# Designing a minibinder against pantothenate synthetase

The target is pantothenate synthetase from Actinomycetes.

Target sequence: MTRLITTIAEMRDIRASLTGRVGLVPTMGSLHDGHLTLMRRAREQSDVLIVSDFVNPLQFGPNEDYDRYPRDLDGDLAKVDGLADYLFAPSAEEMYPAEEPFQVDVGRIGTVFEGAMRPGHFNGVATVVLKLFTIIRPDIAVFGQKDAQQLAVIRRLVRDFNVPVDIIPAPISREGSGLARSSRNAYLDEDGRWHALALSGLLKDLSGRRMPAPELLHALEQARATSSTDVQWDYAEAVDPATFEPIDSSFTGDAVVIVAARVQGVRLLDNAEITVGT

Starting binder: DDEEEEEEIRELAEELMELGLTIDEEDKKQRKKAAKLFKKFREMVEESGLDEFFEQFENFLDYLDSF

The predicted pose of the binder on its target:
Amino acid sequence: MTRLITTIAEMRDIRASLTGRVGLVPTMGSLHDGHLTLMRRAREQSDVLIVSDFVNPLQFGPNEDYDRYPRDLDGDLAKVDGLADYLFAPSAEEMYPAEEPFQVDVGRIGTVFEGAMRPGHFNGVATVVLKLFTIIRPDIAVFGQKDAQQLAVIRRLVRDFNVPVDIIPAPISREGSGLARSSRNAYLDEDGRWHALALSGLLKDLSGRRMPAPELLHALEQARATSSTDVQWDYAEAVDPATFEPIDSSFTGDAVVIVAARVQGVRLLDNAEITVGT
Amino acid sequence: DDEEEEEEIRELAEELMELGLTIDEEDKKQRKKAAKLFKKFREMVEESGLDEFFEQFENFLDYLDSF
Repeated sequence: MTRLITTIAEMRDIRASLTGRVGLVPTMGSLHDGHLTLMRRAREQSDVLIVSDFVNPLQFGPNEDYDRYPRDLDGDLAKVDGLADYLFAPSAEEMYPAEEPFQVDVGRIGTVFEGAMRPGHFNGVATVVLKLFTIIRPDIAVFGQKDAQQLAVIRRLVRDFNVPVDIIPAPISREGSGLARSSRNAYLDEDGRWHALALSGLLKDLSGRRMPAPELLHALEQARATSSTDVQWDYAEAVDPATFEPIDSSFTGDAVVIVAARVQGVRLLDNAEITVGT
Repeated sequence: DDEEEEEEIRELAEELMELGLTIDEEDKKQRKKAAKLFKKFREMVEESGLDEFFEQFENFLDYLDSF
């Protein structure tokens, strides 16, 4: 039976008594199968699994109505029963008692791509994640690979602050068609779902070939040029996962191709790792 | 009029958010309903010029996909 914890003091007391490998899956609640998949991956590598359930106000802009977002703590607790040992669900006042809390400034990595559209978002993510890591002190934490920029920010955070937490990515969950699973897919009709395969199709084509950077960059430029009323590309780029900056024509090594496009007004994200050759 | 149109858009957005929270993605009937309502919502927002409703809905979807 999963134990609910609502204060930092209690969470620290429990952590101090734990032995073995402690895993963490951070969430903002309203749990669905995507979250449970992350938890199963964490469960496999942990002796103790802690799930956090906290709608982080710092990840939202000043005009976003995060207070209206649904919260169903009893439902969340029921969904993790038999899977998590603890559910840490602090209030915003518990996590941020000061009016002006300290924040992590992630710098340039938080201002490109998704960060350009959501100013301050990745600072908020880094802040709450660091806070959770210092409260819970997990040995591992699992995050979805579908949010490639978030994963890069968190890996950078851990590296630059020497946080002793292993960050474990969960692979992108896909439908049989190849479409990356997302709550957003529910709003596409059948034509939209077919057009959405342009994202996974591009990634599958590029990841199946090893090519030098100039060829990869040209292919991405050609993909962006195919924007239409059916698929409108916001970006299609190859980035260095360490910096999350676009690679240049001299790059070799492991890169991540990141794509964002709108289909029927729904914004879709996808990514794939690719080895860039010579 | 404008107030009635705005309220209809707001009610539709709330219905879409509830569907996003409760939908069984393996249920084709629920998926068809969500797609149909979202198309109506998008068309109404585009015709009215009340783009803030679309932005608010996008933020909700980001929340659902978070972490």

All structures and binding outcomes here are computed predictions, not measurements.

## Step 1: Binder Arg57, Phe58 and Tyr61

Problem: Would the binder bind better or worse after changing phenylalanine 57 to arginine, glutamate 58 to phenylalanine and leucine 61 to tyrosine?

Solution: Far worse, the prediction says, so the starting design remains the baseline. The binder shifts: positions 57 and 61 leave target Tyr187, and although Phe58 reaches that ring, it cannot keep glutamate's salt bridge to target Arg184. Disrupting this patch probably contributes.

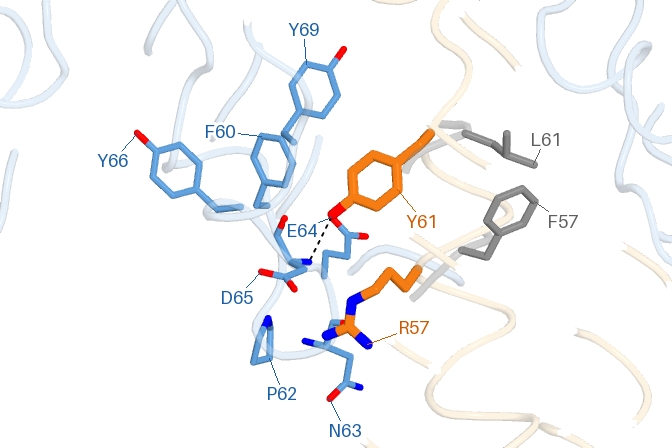
Leucine 61 to tyrosine and phenylalanine 57 to arginine near target Phe60, Asn63 and Tyr69, with old side chains gray, new ones orange and target residues blue. These views use one predicted model apiece and draw its polar contacts as dashes; the text goes by what most predictions agree on, which may be fewer bonds.

## Step 2: Binder Ile21, Glu29 and His63

Problem: How does changing leucine 21 to isoleucine, lysine 29 to glutamate and tyrosine 63 to histidine affect target recognition?

Solution: Predicted recognition looks essentially the same, and the baseline stays. Ile21 still rests on target Pro70, and position 29 remains without lasting contact. His63 keeps target Met28, Phe60 and Tyr69, trading hydrogen bonds to Ser30 and Pro70 for one to Glu64.

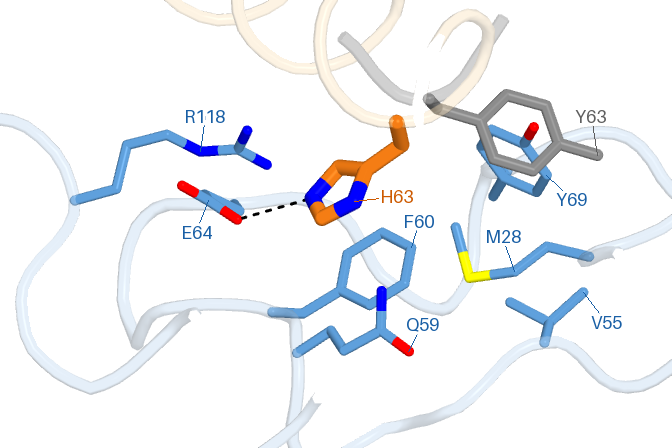
Tyrosine 63 to histidine, with target Met28, Phe60, Glu64 and Tyr69.

## Step 3: Binder Lys20, Ile63 and Thr66

Problem: Would you expect changing glycine 20 to lysine, tyrosine 63 to isoleucine and serine 66 to threonine to help engagement?

Solution: No, it should hinder predicted engagement, so the baseline holds. Backbone hydrogen bonds from position 20 to target Tyr187 and from 66 to target His35 disappear. Ile63 keeps nonpolar contacts but loses tyrosine's hydrogen bonds. These losses may add up.

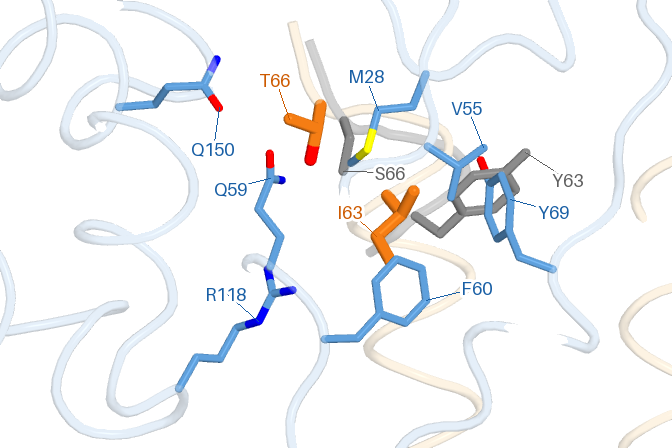
Tyrosine 63 to isoleucine and serine 66 to threonine, with target Met28, Phe60 and Tyr69.

## Step 4: Binder Ser35, Phe42 and Ala59

Problem: Would binding be better or worse after changing alanine 35 to serine, arginine 42 to phenylalanine and asparagine 59 to alanine?

Solution: Better, as modelled, and this becomes the baseline. In helix 2, Ser35 extends its contact from target Asp189 to Tyr187 and Leu188, while Phe42 lies against target Gly265 instead of bonding to Gln264. Ala59 keeps target Glu64. Binder Lys39 gains a salt bridge to target Asp189. A closer fit of helix 2 may explain the gain, though no change is isolated.

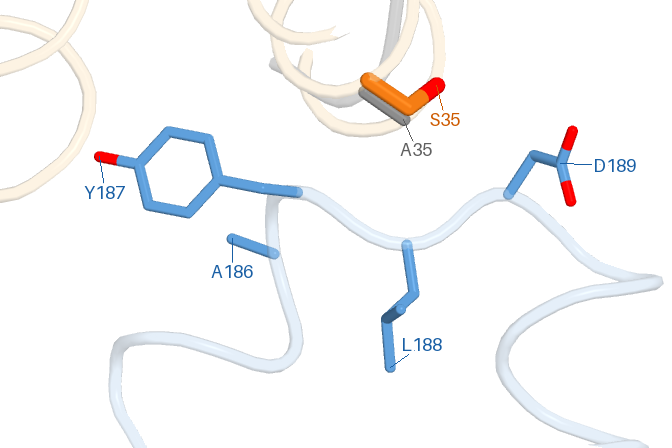
Alanine 35 to serine, with target Tyr187, Leu188 and Asp189.

## Step 5: Binder Pro55, Glu56 and Ile61

Problem: What happens to recognition on changing glutamate 55 to proline, glutamine 56 to glutamate and leucine 61 to isoleucine?

Solution: Predicted recognition suffers badly, and the baseline stays. Ile61 preserves contact with target Arg184 and Tyr187, but Glu56 puts negative charge beside target Asp65. Proline, lacking a backbone NH, may also distort helix 3.

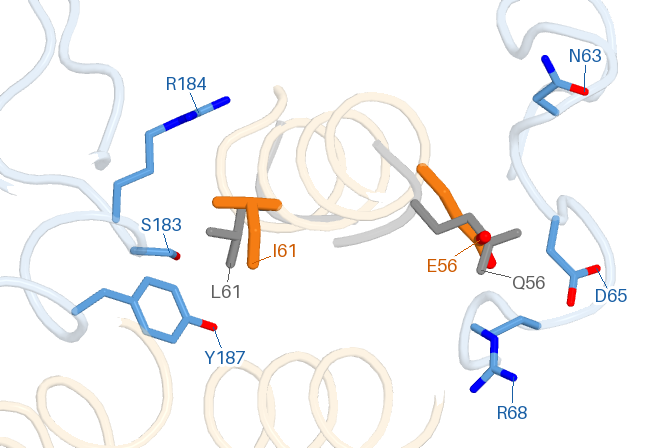
Leucine 61 to isoleucine and glutamine 56 to glutamate, with target Asp65, Arg184 and Tyr187.

## Step 6: Binder Tyr38, Leu54 and Leu57

Problem: Should changing phenylalanine 38 to tyrosine, and phenylalanines 54 and 57 to leucine, help engagement?

Solution: No, computed engagement seems unaffected, so the baseline holds. Tyr38 keeps target Tyr187, Gly265 and Val266 and adds a hydrogen bond to Gly265's backbone. That may offset Leu57 leaving target Tyr187. Position 54 remains peripheral.

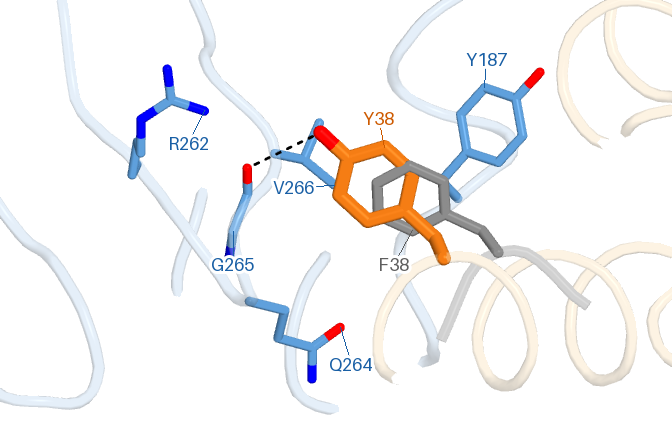
Phenylalanine 38 to tyrosine, with target Tyr187, Gly265 and Val266.

## Step 7: Binder Phe19, Trp57 and Glu63

Problem: Would binding be better or worse after changing leucine 19 to phenylalanine, phenylalanine 57 to tryptophan and tyrosine 63 to glutamate?

Solution: Worse, apparently, in the prediction, and the baseline stays. Trp57 retains target Tyr187, while Phe19 loses a marginal contact there. The baseline's Tyr63 hydrogen-bonds to target Glu64, Arg118 and His121. Glu63 forms a salt bridge with Arg118 but loses the other two, perhaps because an acid suits Glu64 poorly.

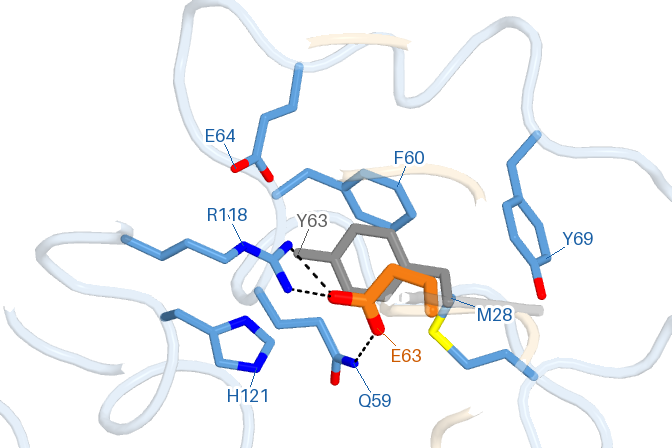
Tyrosine 63 to glutamate, with target Glu64, Arg118 and His121.

## Step 8: Binder Met21, Ile59 and Leu60

Problem: How does changing leucine 21 to methionine, alanine 59 to isoleucine and phenylalanine 60 to leucine affect recognition?

Solution: Modelled recognition suffers, so the baseline holds. Met21 keeps target Pro70, and Ile59 adds target Arg118. Leu60 retains target Tyr69 but swaps Pro70 for Arg68. A flat ring may suit this surface better, and β-branched isoleucine fits helices less readily than alanine.

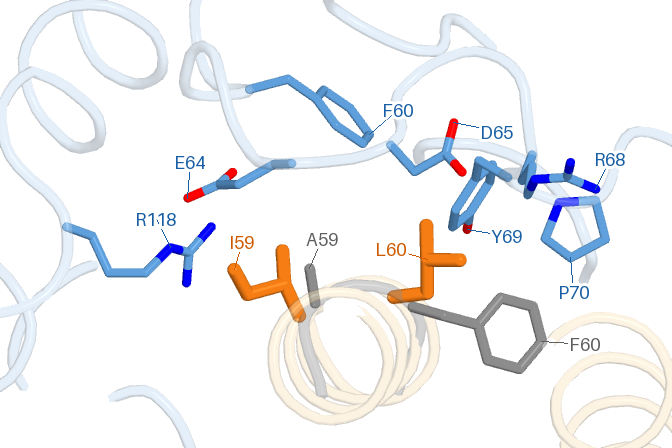
Phenylalanine 60 to leucine and alanine 59 to isoleucine, with target Glu64, Tyr69 and Pro70.

## Step 9: Binder Ala14, Asp55 and Met67

Problem: Would you expect changing glutamate 14 to alanine, glutamate 55 to aspartate and phenylalanine 67 to methionine to help engagement?

Solution: No, predicted engagement seems unaffected, and the baseline stays. Ala14 gives up a salt bridge to target Arg68, and Asp55 makes no lasting contact. Terminal Met67 leaves the pocket around target Pro26, Val129 and Phe143 for His35 and Leu38, bonding backbone to backbone with Gly144. This alternative seat may compensate.

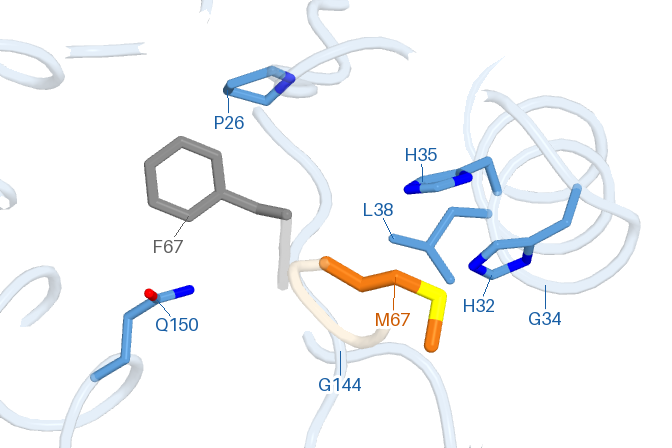
Phenylalanine 67 to methionine, with target Pro26, His35, Leu38 and Gly144.

## Step 10: Binder Ala25, Met61 and Leu63

Problem: Would binding be better or worse after changing glutamate 25 to alanine, leucine 61 to methionine and tyrosine 63 to leucine?

Solution: Neither, predicted binding should be similar, so the baseline holds. Ala25 removes a like charge near target Glu175, and Met61 keeps target Arg184 and Tyr187. Leu63 retains target Met28, Phe60 and Tyr69 but loses tyrosine's hydrogen bonds. Gains and losses may cancel.

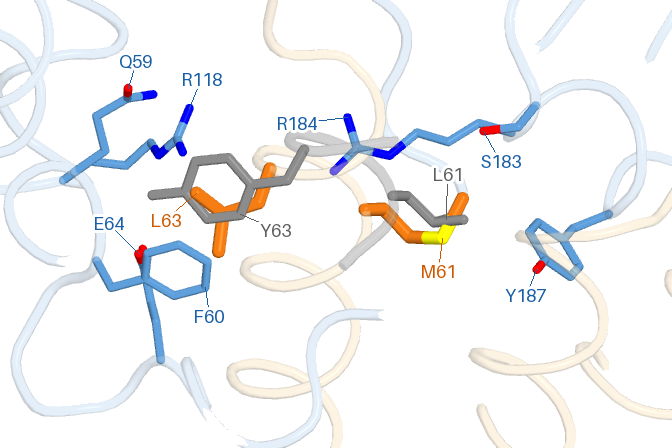
Tyrosine 63 to leucine and leucine 61 to methionine, with target Phe60, Arg184 and Tyr187.

## Step 11: Binder Arg61, Trp66 and Val67

Problem: What happens to recognition on changing leucine 61 to arginine, serine 66 to tryptophan and phenylalanine 67 to valine?

Solution: Computed recognition suffers severely, and the baseline stays. Trp66 takes over target Pro26 and Thr27, while Val67 moves to target His35 and Leu38. Arg61 gains hydrogen bonds but brings positive charge against target Arg184. That charge or the rearranged tail could be responsible.

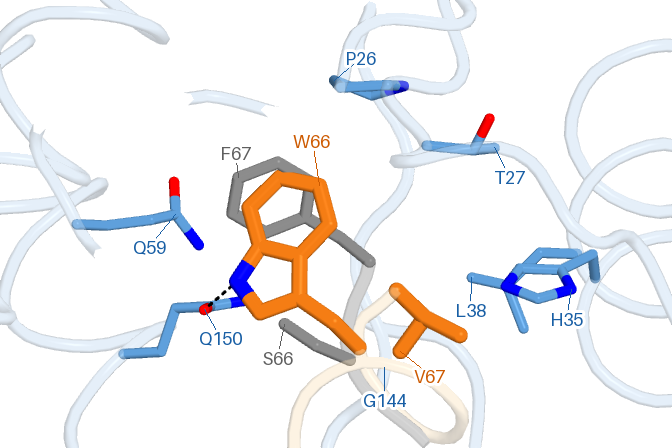
Phenylalanine 67 to valine and serine 66 to tryptophan, with target Pro26, Thr27, His35 and Leu38.

## Step 12: Binder Asn39, Met42 and Ser59

Problem: Should changing lysine 39 to asparagine, phenylalanine 42 to methionine and alanine 59 to serine help engagement?

Solution: No, it is expected to hinder engagement, so the baseline holds. Neutral Asn39 loses the salt bridge to target Asp189, and Met42 leaves target Gly265. Ser59 still touches target Glu64, so a loosened helix 2 seems the likelier cause.

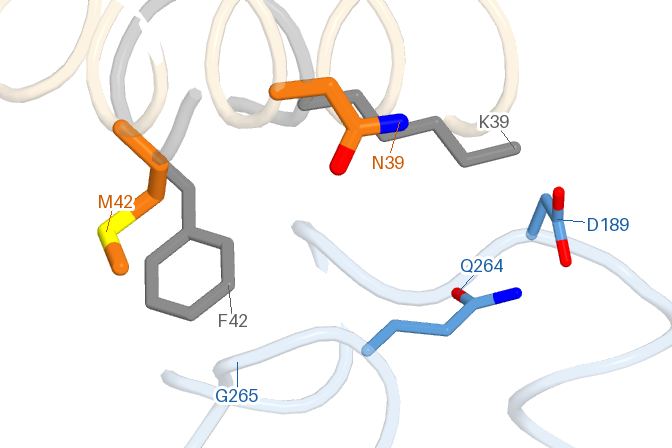
Lysine 39 to asparagine and phenylalanine 42 to methionine, with target Asp189, Gln264 and Gly265.

## Step 13: Binder Ala20, Gln25 and Asn63

Problem: Would binding be better or worse after changing glycine 20 to alanine, glutamate 25 to glutamine and tyrosine 63 to asparagine?

Solution: Better, the prediction says, and this becomes the baseline. Helix-favoring Ala20 keeps its backbone bond to target Tyr187. Gln25 sheds the charge near target Glu175 and hydrogen-bonds to target Ser182's backbone. Asn63, whose amide both donates and accepts hydrogen bonds, still links target Glu64 and Arg118. Any of these may contribute.

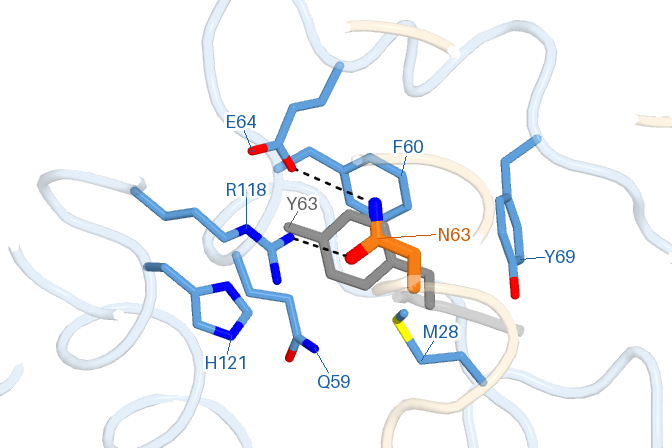
Tyrosine 63 to asparagine, with target Met28, Glu64, Tyr69 and Arg118.

## Step 14: Binder Gln31, Leu38 and Asp63

Problem: How does changing arginine 31 to glutamine, phenylalanine 38 to leucine and asparagine 63 to aspartate affect recognition?

Solution: Predicted recognition suffers, and the baseline stays. Gln31 loses a salt bridge to target Glu190, and Leu38 no longer reaches target Gly265 or Val266. Asp63 pairs with target Arg118 but faces Glu64's like charge, suggesting again that acids fit poorly here.

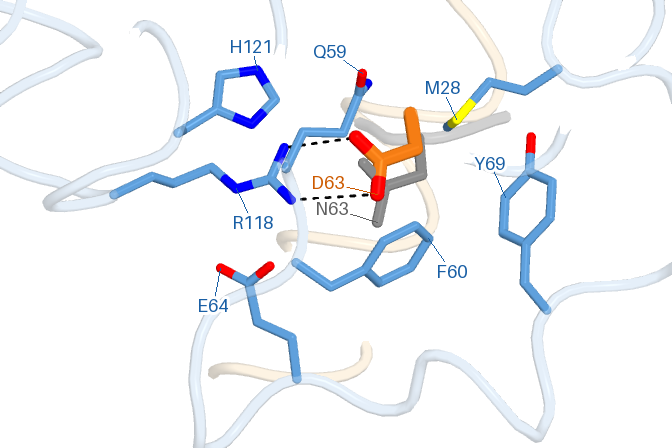
Asparagine 63 to aspartate, with target Glu64, Tyr69 and Arg118.

## Step 15: Binder Leu23, Tyr57 and Pro60

Problem: Would you expect changing isoleucine 23 to leucine, phenylalanine 57 to tyrosine and phenylalanine 60 to proline to help engagement?

Solution: No, it should greatly hinder modelled engagement, so the baseline holds. Leu23 keeps target Ala186, and Tyr57 hydrogen-bonds to target Tyr187 instead of packing against it. Pro60 loses target Pro70, only grazes Tyr69 and probably disrupts helix 3.

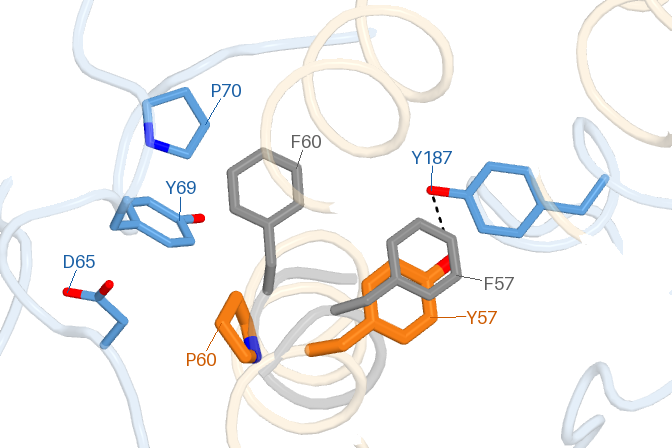
Phenylalanine 60 to proline and phenylalanine 57 to tyrosine, with target Tyr69, Pro70 and Tyr187.

## Step 16: Binder Met25, Lys26 and Pro42

Problem: Would binding be better or worse after changing glutamine 25 to methionine, glutamate 26 to lysine and phenylalanine 42 to proline?

Solution: Worse, as computed, and the baseline stays. Met25 loses the hydrogen bond to target Ser182, and reversing the charge at 26 breaks a salt bridge to target Arg181. Pro42 leaves target Gly265 and may bend helix 2.

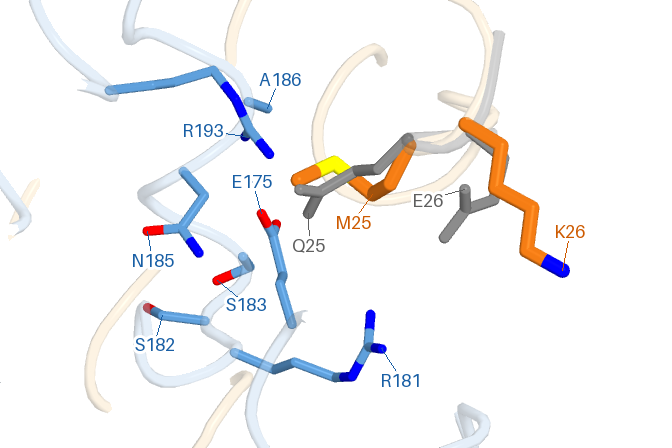
Glutamine 25 to methionine and glutamate 26 to lysine, with target Arg181, Ser182 and Asn185.

## Step 17: Binder Gly14, Glu20 and Phe64

Problem: What happens to recognition on changing glutamate 14 to glycine, alanine 20 to glutamate and leucine 64 to phenylalanine?

Solution: Predicted recognition suffers, so the baseline holds. Gly14 loses target Arg68, but so did alanine in step 9, making a weakened helix more plausible. Glu20 bonds to target Tyr187, while binder Leu16 stops doing so. Phe64 gains contact with target Ser30 and Ser183 but loses its backbone bond to Tyr69.

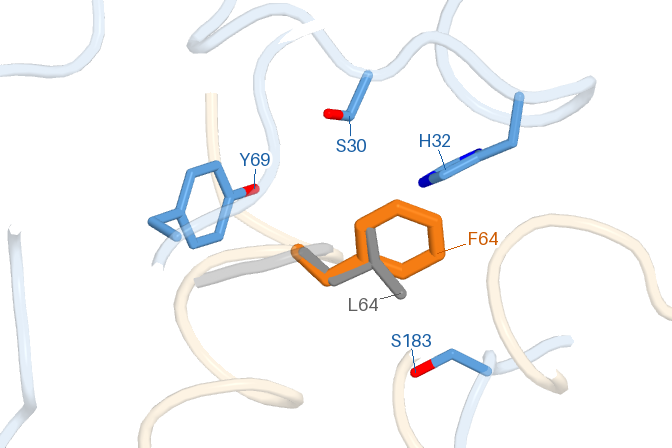
Leucine 64 to phenylalanine, with target Ser30, His32, Tyr69 and Ser183.

## What the target wants

The best design carries the changes from steps 4 and 13 and is predicted to bind far better than the start.

Final binder: DDEEEEEEIRELAEELMELALTIDQEDKKQRKKASKLFKKFFEMVEESGLDEFFEQFEAFLDNLDSF

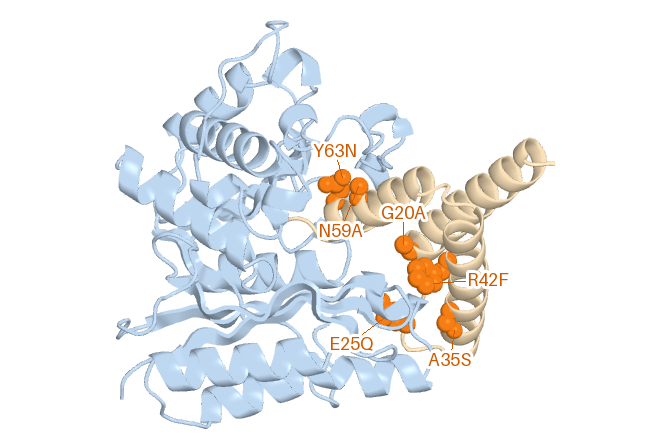
The whole final complex, with the target pale blue, the binder pale orange and side chains that differ from the start as orange spheres.

Because changes came in groups, individual preferences are inferences. The predictions favor surrounding target Tyr187 with nonpolar binder side chains: Leu16, an aromatic at 38, Phe57, and leucine or methionine at 61, alongside small residues at 20 and 35. Binder Phe42 covers target Gly265, Phe60 covers target Tyr69 and Pro70, and Phe67 fills a largely hydrophobic pocket, though methionine appears tolerated.

They also favor matched charges: binder Glu26 with target Arg181, binder Arg31 and Lys39 with target Glu190 and Asp189, and binder Glu58 and Asp62 with target Arg184. Neutral amides suit binder positions 25 and 63, each near both acidic and basic target residues.

In the binder, the predictions argue against helical prolines, acids at 56 or 63, long charged residues at 20, and arginine or tyrosine at 57 or 61.